# Mutations in a minibinder against a Devosia nuclear transport factor 2 family protein

The target is a nuclear transport factor 2 family protein from Devosia sp.

Target sequence: MSAPLNEEAGIAAVLEGERARLRAFCSGDVALLDQLLSDELTYTHSNGMTEGKAPFLERLAAGGVRFANGKVSEASVRLLGDVAIYNGRFSLTVIAAGREAHLDSRQLSVWQRNLDGQWQQIATASSRIPPEPS

Starting binder sequence: HIFRNYIRALVQNKKDKSKKFYVINENVYDDNPGATDMKLIDLETGKVLPVEGVEGLSPEEAFAIAEQLLKEQGLELVDYKEKVIEEEQ

The two are predicted to dock like this:
Amino acid sequence: MSAPLNEEAGIAAVLEGERARLRAFCSGDVALLDQLLSDELTYTHSNGMTEGKAPFLERLAAGGVRFANGKVSEASVRLLGDVAIYNGRFSLTVIAAGREAHLDSRQLSVWQRNLDGQWQQIATASSRIPPEPS
Amino acid sequence: HIFRNYIRALVQNKKDKSKKFYVINENVYDDNPGATDMKLIDLETGKVLPVEGVEGLSPEEAFAIAEQLLKEQGLELVDYKEKVIEEEQ
Repeated sequence: MSAPLNEEAGIAAVLEGERARLRAFCSGDVALLDQLLSDELTYTHSNGMTEGKAPFLERLAAGGVRFANGKVSEASVRLLGDVAIYNGRFSLTVIAAGREAHLDSRQLSVWQRNLDGQWQQIATASSRIPPEPS
Repeated sequence: HIFRNYIRALVQNKKDKSKKFYVINENVYDDNPGATDMKLIDLETGKVLPVEGVEGLSPEEAFAIAEQLLKEQGLELVDYKEKVIEEEQ
């Protein structure tokens, strides 16, 4: 039996989890991502492609893409026992192939508290917010 | 293997709006789920031009980088499209 649910602590943990995940993207911290992401993770992209944790981490570790200036906004969390539903917006600079580009996305993710009381992301989907005309 | 082409956007030349292209994103689900390939298809001629620099990016990352590349080439976004075109290999 897991520890009794503390709603404020669970909400705070998931919110910090999403901030930590974005921070790990920007620093290339694959070890932190490995801790934050469930081995059962499904990452669904807007084009219908779904990938698991291992291929995602392998791409990040390869170093062909870098990220900077990560921000989270408009975040909300709903707790449903040991499961949490996160909705939020994130932005970052994508750095690849000698170019920098702004990525702004709306994200829905699902987090689950394990028996040790740690929250991990078990599913995520994102939808890109088109940039403002420049 | 299931091979899908996704039409991601309609773009046009800023100085000649009769020159329009679809931006196509390709994925192979079974063998390399993170792989992304993109190309432009000229709507008038059907000529295919590759969009370089998006290999190994997620679809969202690849599109962001491709938009920047297209802007540098004088192309502007007209509309976003989500259309799946399935092809057998």

All structures and outcomes here are computed predictions, and none has been checked by experiment.

## p.Arg8His, p.Ile65Leu and p.Leu69Ala

What happens when these three mutations enter the starting binder?

The ranking is essentially unchanged, and the starting design remains the running best. In the binder's helix, Ile65 rests against the target's Val94, Ala96, Arg99 and Ala101, and Leu69 against Arg99. Arg8, in the binder's first strand, only grazes the target's Ser46 and Asn47. The variant cannot be placed reliably, so the tie does not show that these contacts survive.

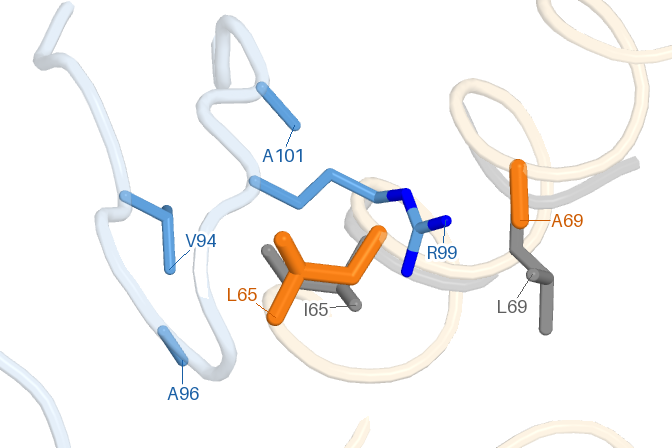
Binder mutations p.Ile65Leu and p.Leu69Ala near target Val94, Ala96, Arg99 and Ala101, with old side chains gray, new ones orange and target residues blue. Dashes in these pictures mark polar contacts in a single prediction; the text goes by what most predictions agree on, which may be fewer bonds.

## p.Gly53Trp and p.Ala64Lys

How does the binder respond to two larger side chains?

It ranks lower than the running best. Its loop residue Gly53 skims the target's Ala97, and its helix residue Ala64 skims the target's Ala101 and His102. Tryptophan or lysine might crowd these spots, though the variant's position is too uncertain to tell.

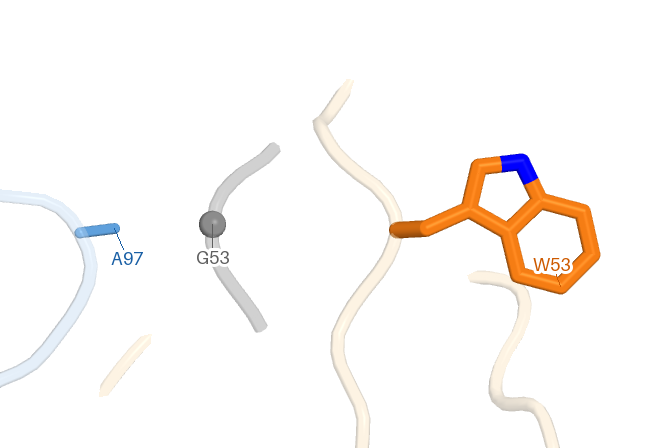
Binder p.Gly53Trp near target Ala97, overlaid on the earlier pose.

## p.Gly56Glu, p.Glu60Gly and p.Ile65Tyr

What follows from changing a loop glycine and two helix residues?

The result is a predicted loss, with no dependable pose. Binder Gly56 lies lightly against target Arg59, while binder Glu60 hydrogen-bonds to the target's His45 and Ser46 backbone. Glycine at 60 cannot make those side-chain bonds, and tyrosine may be too bulky for the patch under Ile65. Either could contribute.

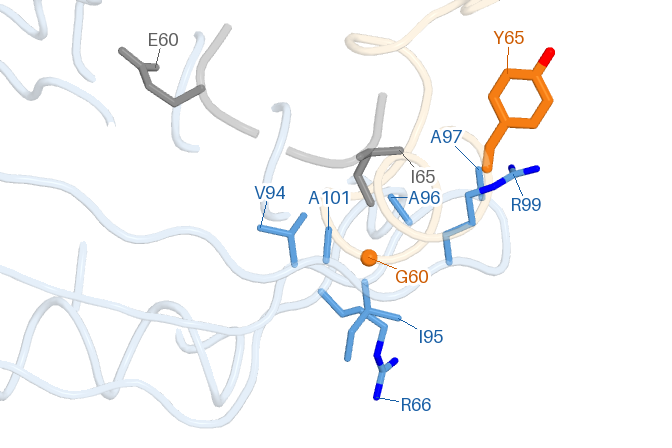
Binder p.Glu60Gly and p.Ile65Tyr, overlaid on the earlier pose, with target residues including Val94, Ala96 and Arg99.

## p.Glu61Arg, p.Ile65Phe and p.Glu67Lys

How does the helix fare with two charge reversals and an aromatic ring?

This design is predicted to bind more weakly. Binder Glu61 lies against the target's Phe67 and Val94, and binder Glu67 forms a salt bridge with target Arg128. Positive charges may suit this arginine-bearing surface poorly, and position 65 again receives a ring. Without a trustworthy pose, these remain guesses.

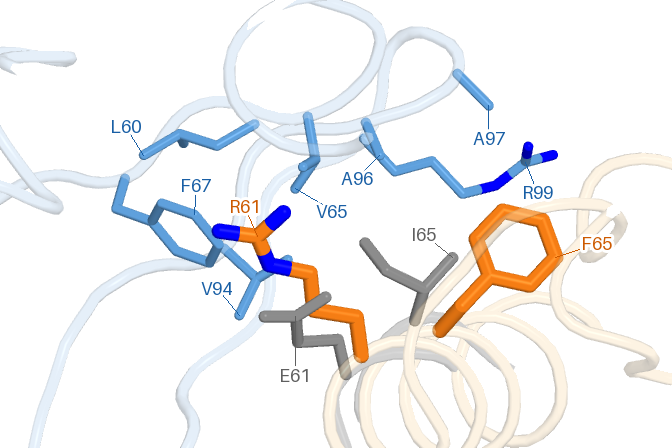
Binder p.Ile65Phe and p.Glu61Arg, overlaid on the earlier pose near target Val65, Phe67, Val94 and Ala96.

## p.Pro33Gly and p.Lys71Asp

What comes of replacing a third-strand proline and a helix lysine?

The design ranks about level, so neither mutation is kept. Binder Pro33 brushes the target's Met49, Glu51 and Pro55, whereas glycine brushes only Pro55. Position 71 makes no lasting contact in either form. The binder's Ile7 and Lys83 newly reach target Asn47, without an evident net benefit.

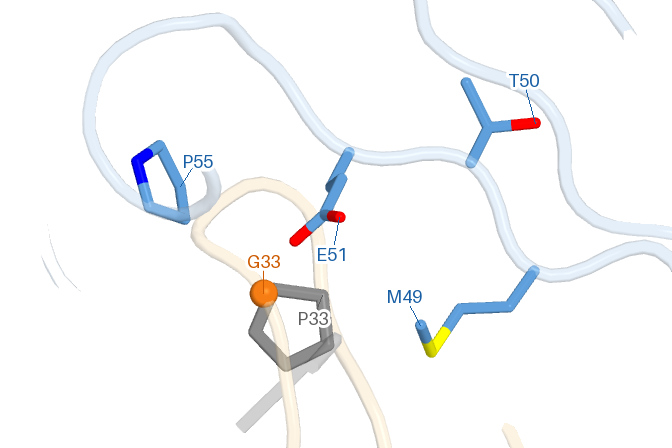
Binder p.Pro33Gly beside target Met49, Thr50, Glu51 and Pro55.

## p.Pro50Lys and p.Glu67Thr

What about a lysine in the fourth strand and a threonine in the helix?

Together they bring a large predicted gain, and this design becomes the running best. Binder position 50 has no stable target contact before or after. Thr67 gives up the glutamate's salt bridge to target Arg128 and its contact with Pro131. Elsewhere, the binder's Glu60 now meets target Ser126, Ala64 meets Leu103, and Gln68 meets Ala101. The helix may seat better on the target's strands, but neither mutation can be credited alone.

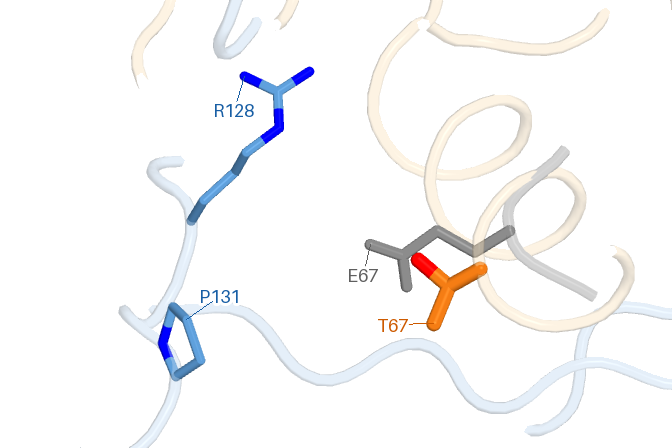
Binder p.Glu67Thr with target Arg128 and Pro131.

## p.Leu57Ile, p.Glu72Thr and p.Glu82Phe

What is the effect of swapping a loop leucine and two glutamates?

The design ranks far lower. In the running best, Leu57 sits against the target's Val65 and Ala96. The binder's Glu72, in the helix, pairs with target Arg99, and its Glu82, in the fifth strand, pairs with Arg128. Neither uncharged replacement can form a salt bridge, a plausible cause, although no reliable pose emerges.

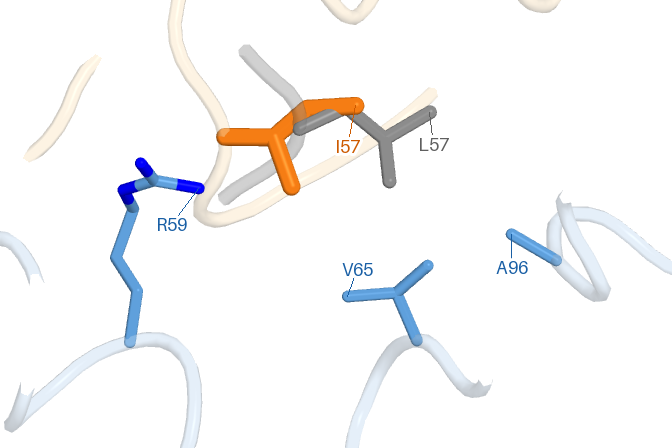
Binder p.Leu57Ile, overlaid on the earlier pose near target Arg59, Val65 and Ala96.

## p.Leu57Ala, p.Phe63Tyr and p.Leu69Phe

How do a smaller loop residue and two helix substitutions play out?

They produce a predicted loss. Binder Ala57 only grazes the target's Arg59 and Val65, giving up leucine's hydrophobic packing. Binder Tyr63 still lies against target Arg128, and Phe69 meets Arg99 more fully. The binder shifts, gaining contacts with the target's Asn47, Gly48 and Ser134 but losing its Glu82 salt bridge and the hydrogen bond from its Gly56 backbone to target Arg59. The losses apparently outweigh the additions.

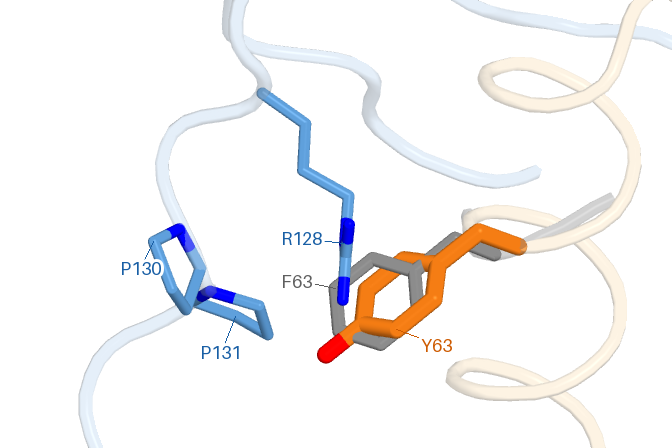
Binder p.Phe63Tyr beside target Arg128, Pro130 and Pro131.

## p.Gly53Ser and p.Phe63Met

Where does the binder land with serine in the loop and methionine in the helix?

It is predicted to bind much more weakly. Binder Ser53 loses the faint touch on target Ala97, while Met63 still meets target Arg128, though without a flat ring to lay against it. The binder's Glu52 and Val54 gain contacts with the target's Arg99 and Ala97. However, binder Glu60 leaves target Ser126 and the Glu82 salt bridge disappears, which may matter more.

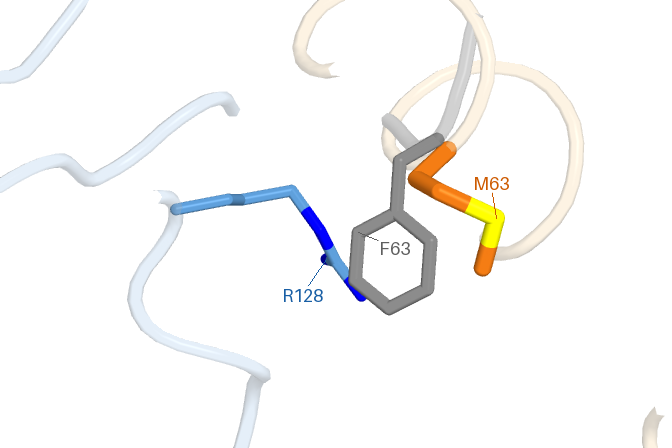
Binder p.Phe63Met against target Arg128.

## p.Leu69Met and p.Leu77Ile

What do two conservative hydrophobic swaps do?

They cause a large predicted loss. Met69, in the binder's helix, lies more fully against target Arg99, and Ile77, in its fifth strand, skims the target's Pro133 and Ser134 as well as Pro131. Those local changes hardly explain the drop. It may reflect more distant ones, as binder Gly56 loses its bond to target Arg59 and binder Glu60 parts from target Ser126.

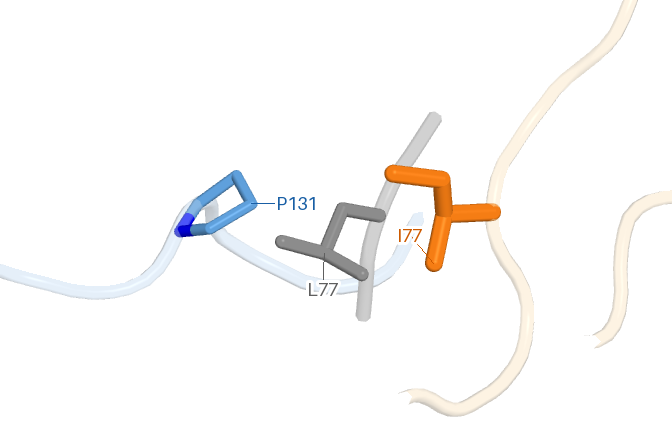
Binder p.Leu77Ile near target Pro131.

## p.Glu26Asp, p.Leu57Ile and p.Glu82Tyr

How does this combination compare with the running best?

It ranks much lower and has no well-defined pose. The binder's Glu26, in the second strand, and Glu82 both form salt bridges with target Arg128. Aspartate shortens one partner's reach and tyrosine removes the other's charge. Isoleucine, branching closer to the backbone, may also fit the target's Val65 and Ala96 less well than Leu57 does.

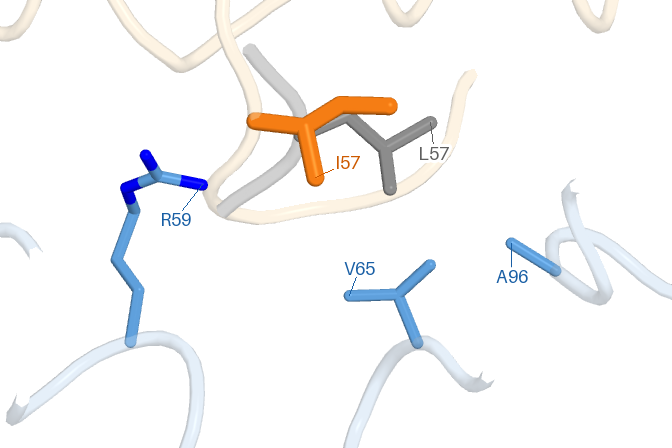
Binder p.Leu57Ile with target Arg59, Val65 and Ala96, laid onto the earlier pose.

## p.Asn5Ser, p.Glu52Ala and p.Glu72Leu

What results from mutating a strand, a loop and the helix together?

A large predicted loss results. Binder Asn5 lies against target Asn47, and binder Glu52 just reaches target Ala97. Both become shorter, while leucine at 72 cannot pair with the charge of target Arg99. That missing salt bridge is a suspect, but the variant's placement is uncertain.

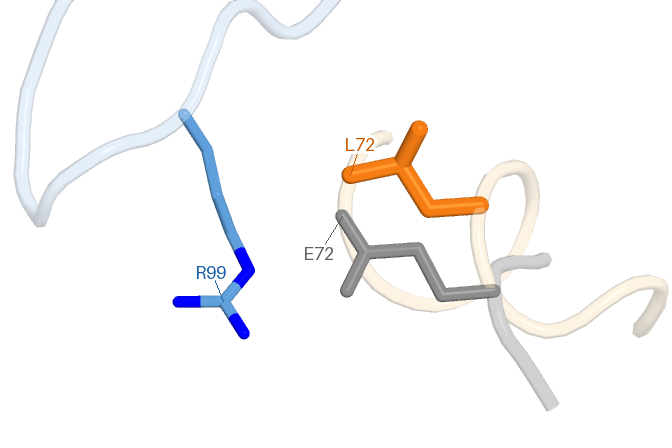
Binder p.Glu72Leu near target Arg99, overlaid on the earlier pose.

## p.Glu60Lys, p.Leu69Arg and p.Glu72Arg

How does a more positively charged helix perform?

Predicted binding is far weaker, and no credible pose is found. Binder Glu60 hydrogen-bonds to the target's His45 and Ser46, and lysine cannot accept such bonds. Arginines at binder positions 69 and 72 would both face target Arg99, probably replacing attraction with repulsion.

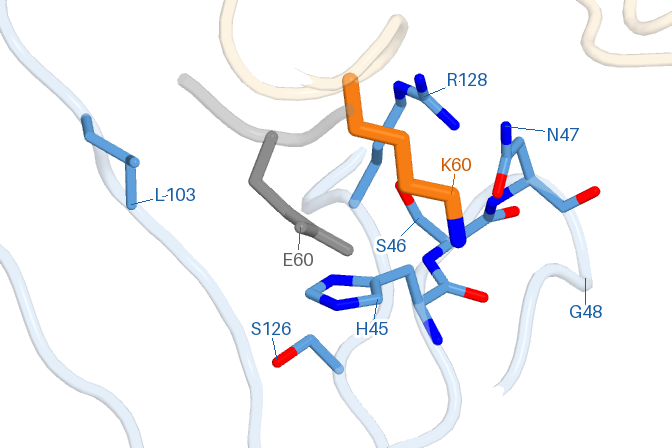
Binder p.Glu60Lys, overlaid on the earlier pose near target His45, Ser46, Leu103 and Ser126.

## p.Tyr80His and p.Glu82Asp

What happens with two smaller side chains in the fifth strand?

The design ranks lower. Binder Tyr80 lies against the target's Arg128 and Pro130, whereas histidine hydrogen-bonds to Arg128 without that packing. Binder Asp82 retains the salt bridge to Arg128. The pairing alone therefore seems insufficient, and the larger ring or the longer acid may give a better fit.

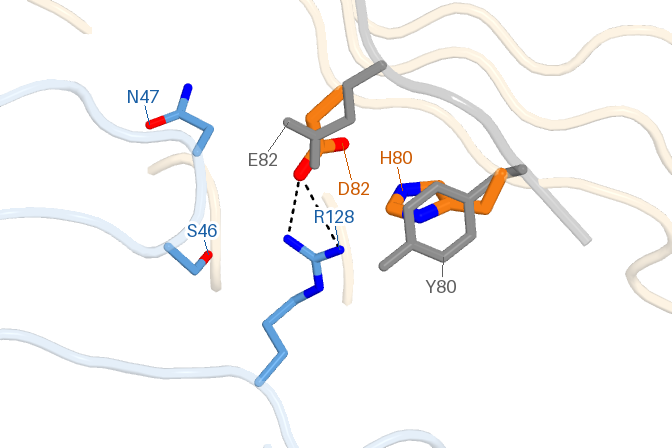
Binder p.Tyr80His and p.Glu82Asp near target Ser46, Asn47 and Arg128, with the old binder laid onto the new pose.

## p.Glu72Ala, p.Asp79Asn and p.Glu82Asn

What does neutralizing three acidic residues do?

It sends the design far down the ranking. Asp79, in the binder's fifth strand, has no persistent target contact, but Glu72 and Glu82 pair with the target's Arg99 and Arg128. Losing those charges is the likelier explanation, though there is no firm pose to check.

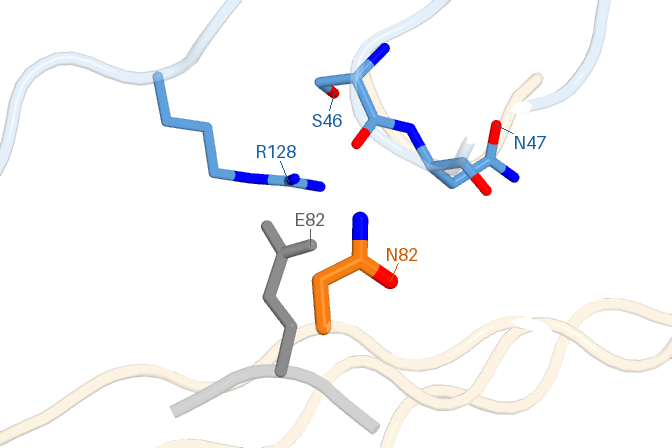
Binder p.Glu82Asn, overlaid on the earlier pose near target Ser46, Asn47 and Arg128.

## p.Phe3Tyr, p.Pro33Gly and p.Ser58Thr

How do mutations in two strands and a loop combine?

The design is predicted to bind much more tightly, and all three are carried into the new running best. Binder Tyr3 rests against target Met49, where phenylalanine had no stable contact. Binder Thr58, with its extra methyl group, settles against target His45, which serine only brushed. Binder Gly33 skims the target's Met49 and Arg59.

Elsewhere, binder Asn32 meets target Pro55, binder Lys17 hydrogen-bonds to the backbone of target Ser134, and binder Gly53 makes a backbone-to-backbone bond with target Ala97. Since p.Pro33Gly appeared earlier in a tie, any benefit from it may depend on its partners.

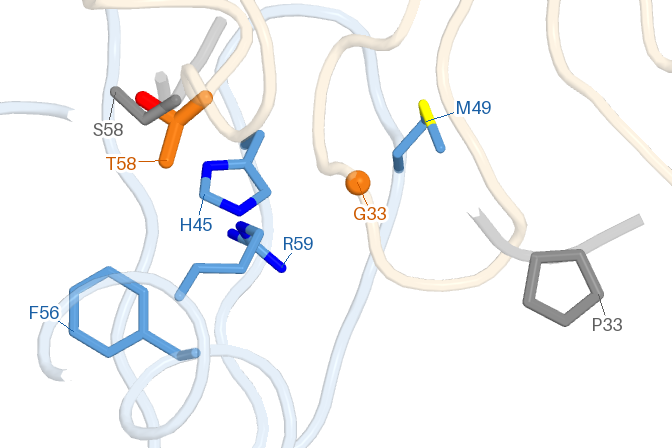
Binder p.Pro33Gly and p.Ser58Thr near target His45, Met49, Phe56 and Arg59, with the old binder laid onto the new pose.

## p.Thr58Met, p.Glu72Gln and p.Glu82Asp

What follows from a longer loop residue and two altered acids?

The predicted loss is large, and the pose is unresolved. Methionine may not fit where binder Thr58 meets target His45. Binder Gln72 keeps glutamate's shape but lacks the charge that pairs with target Arg99. Binder Asp82 may fall short of target Asn47, which Glu82 now touches alongside Arg128.

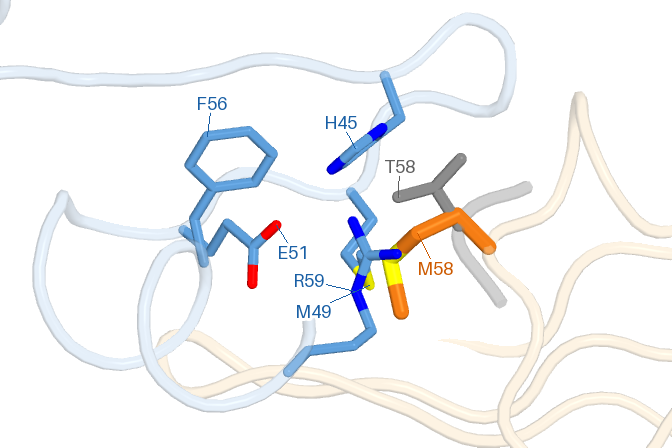
Binder p.Thr58Met among target His45, Met49, Glu51, Phe56 and Arg59.

## p.Glu61Gly, p.Phe63Tyr and p.Glu72Gln

How does the helix take these three substitutions?

The design ranks far below the running best. Glycine removes the binder side chain lying against the target's Phe67, Val94 and Leu103, and may loosen the helix. Tyrosine adds a hydroxyl where binder Phe63 meets the target's Arg128 and Pro130, and Gln72 again forfeits the salt bridge. With no convincing pose, their shares cannot be separated.

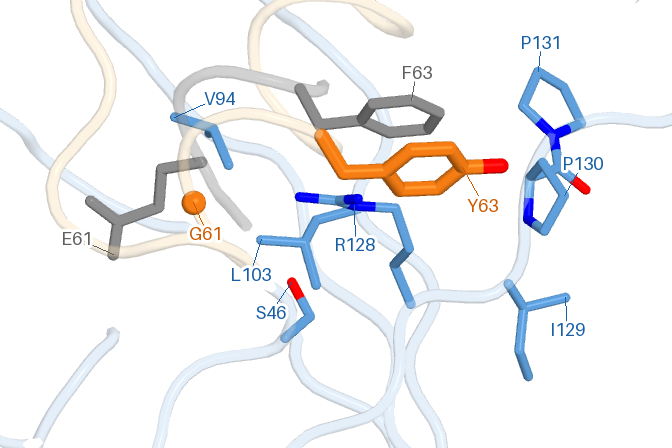
Binder p.Glu61Gly and p.Phe63Tyr, overlaid on the earlier pose near target Val94, Leu103, Arg128 and Pro130.

## The overall best design

The best design carries p.Phe3Tyr, p.Pro33Gly, p.Pro50Lys, p.Ser58Thr and p.Glu67Thr. It ranks far higher than the starting binder, and its interface is predicted with confidence.

Final binder sequence: HIYRNYIRALVQNKKDKSKKFYVINENVYDDNGGATDMKLIDLETGKVLKVEGVEGLTPEEAFAIATQLLKEQGLELVDYKEKVIEEEQ

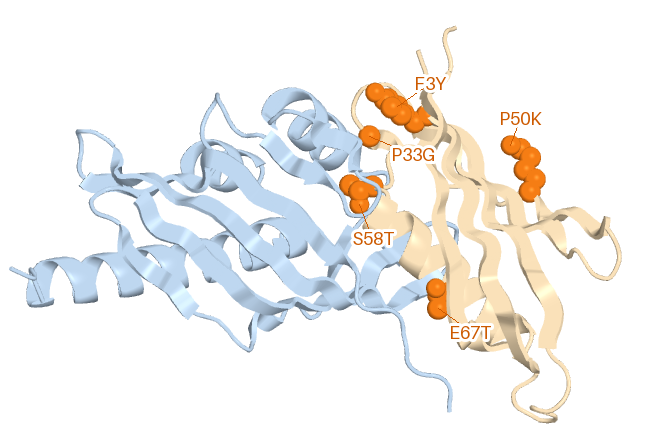
The whole final complex, with the target pale blue, the binder pale orange and side chains that differ from the start as orange spheres.

## What this target wants from a binder

The predictions favor a helix seated on the target's strands. Binder Glu60 supplies hydrogen bonds to the target's His45 and Ser46, Glu61 reaches across Phe67, Val94 and Leu103, and a compact Ala64 sits against Leu103. Aliphatic side chains suit binder positions 57 and 65, with leucine by target Val65 and isoleucine by Val94 and Ala96.

They also favor glutamates at binder positions 72 and 82, facing the target's Arg99 and Arg128, and aromatic Phe63 and Tyr80 by target Pro130. Not every salt bridge is needed, since the one from binder Glu67 is lost in a higher-ranking design. Tyr3 against target Met49, Thr58 against target His45 and Gly53 beside target Ala97 round out the preferred surface.

The predictions argue against replacing binder Glu60 or Glu72, shortening or neutralizing Glu82, placing a ring at 65, or adding positive charge opposite the target's arginines. Extra packing at the edge does not appear to repay lost contacts elsewhere. Because every design changes several residues at once, each of these preferences is an inference.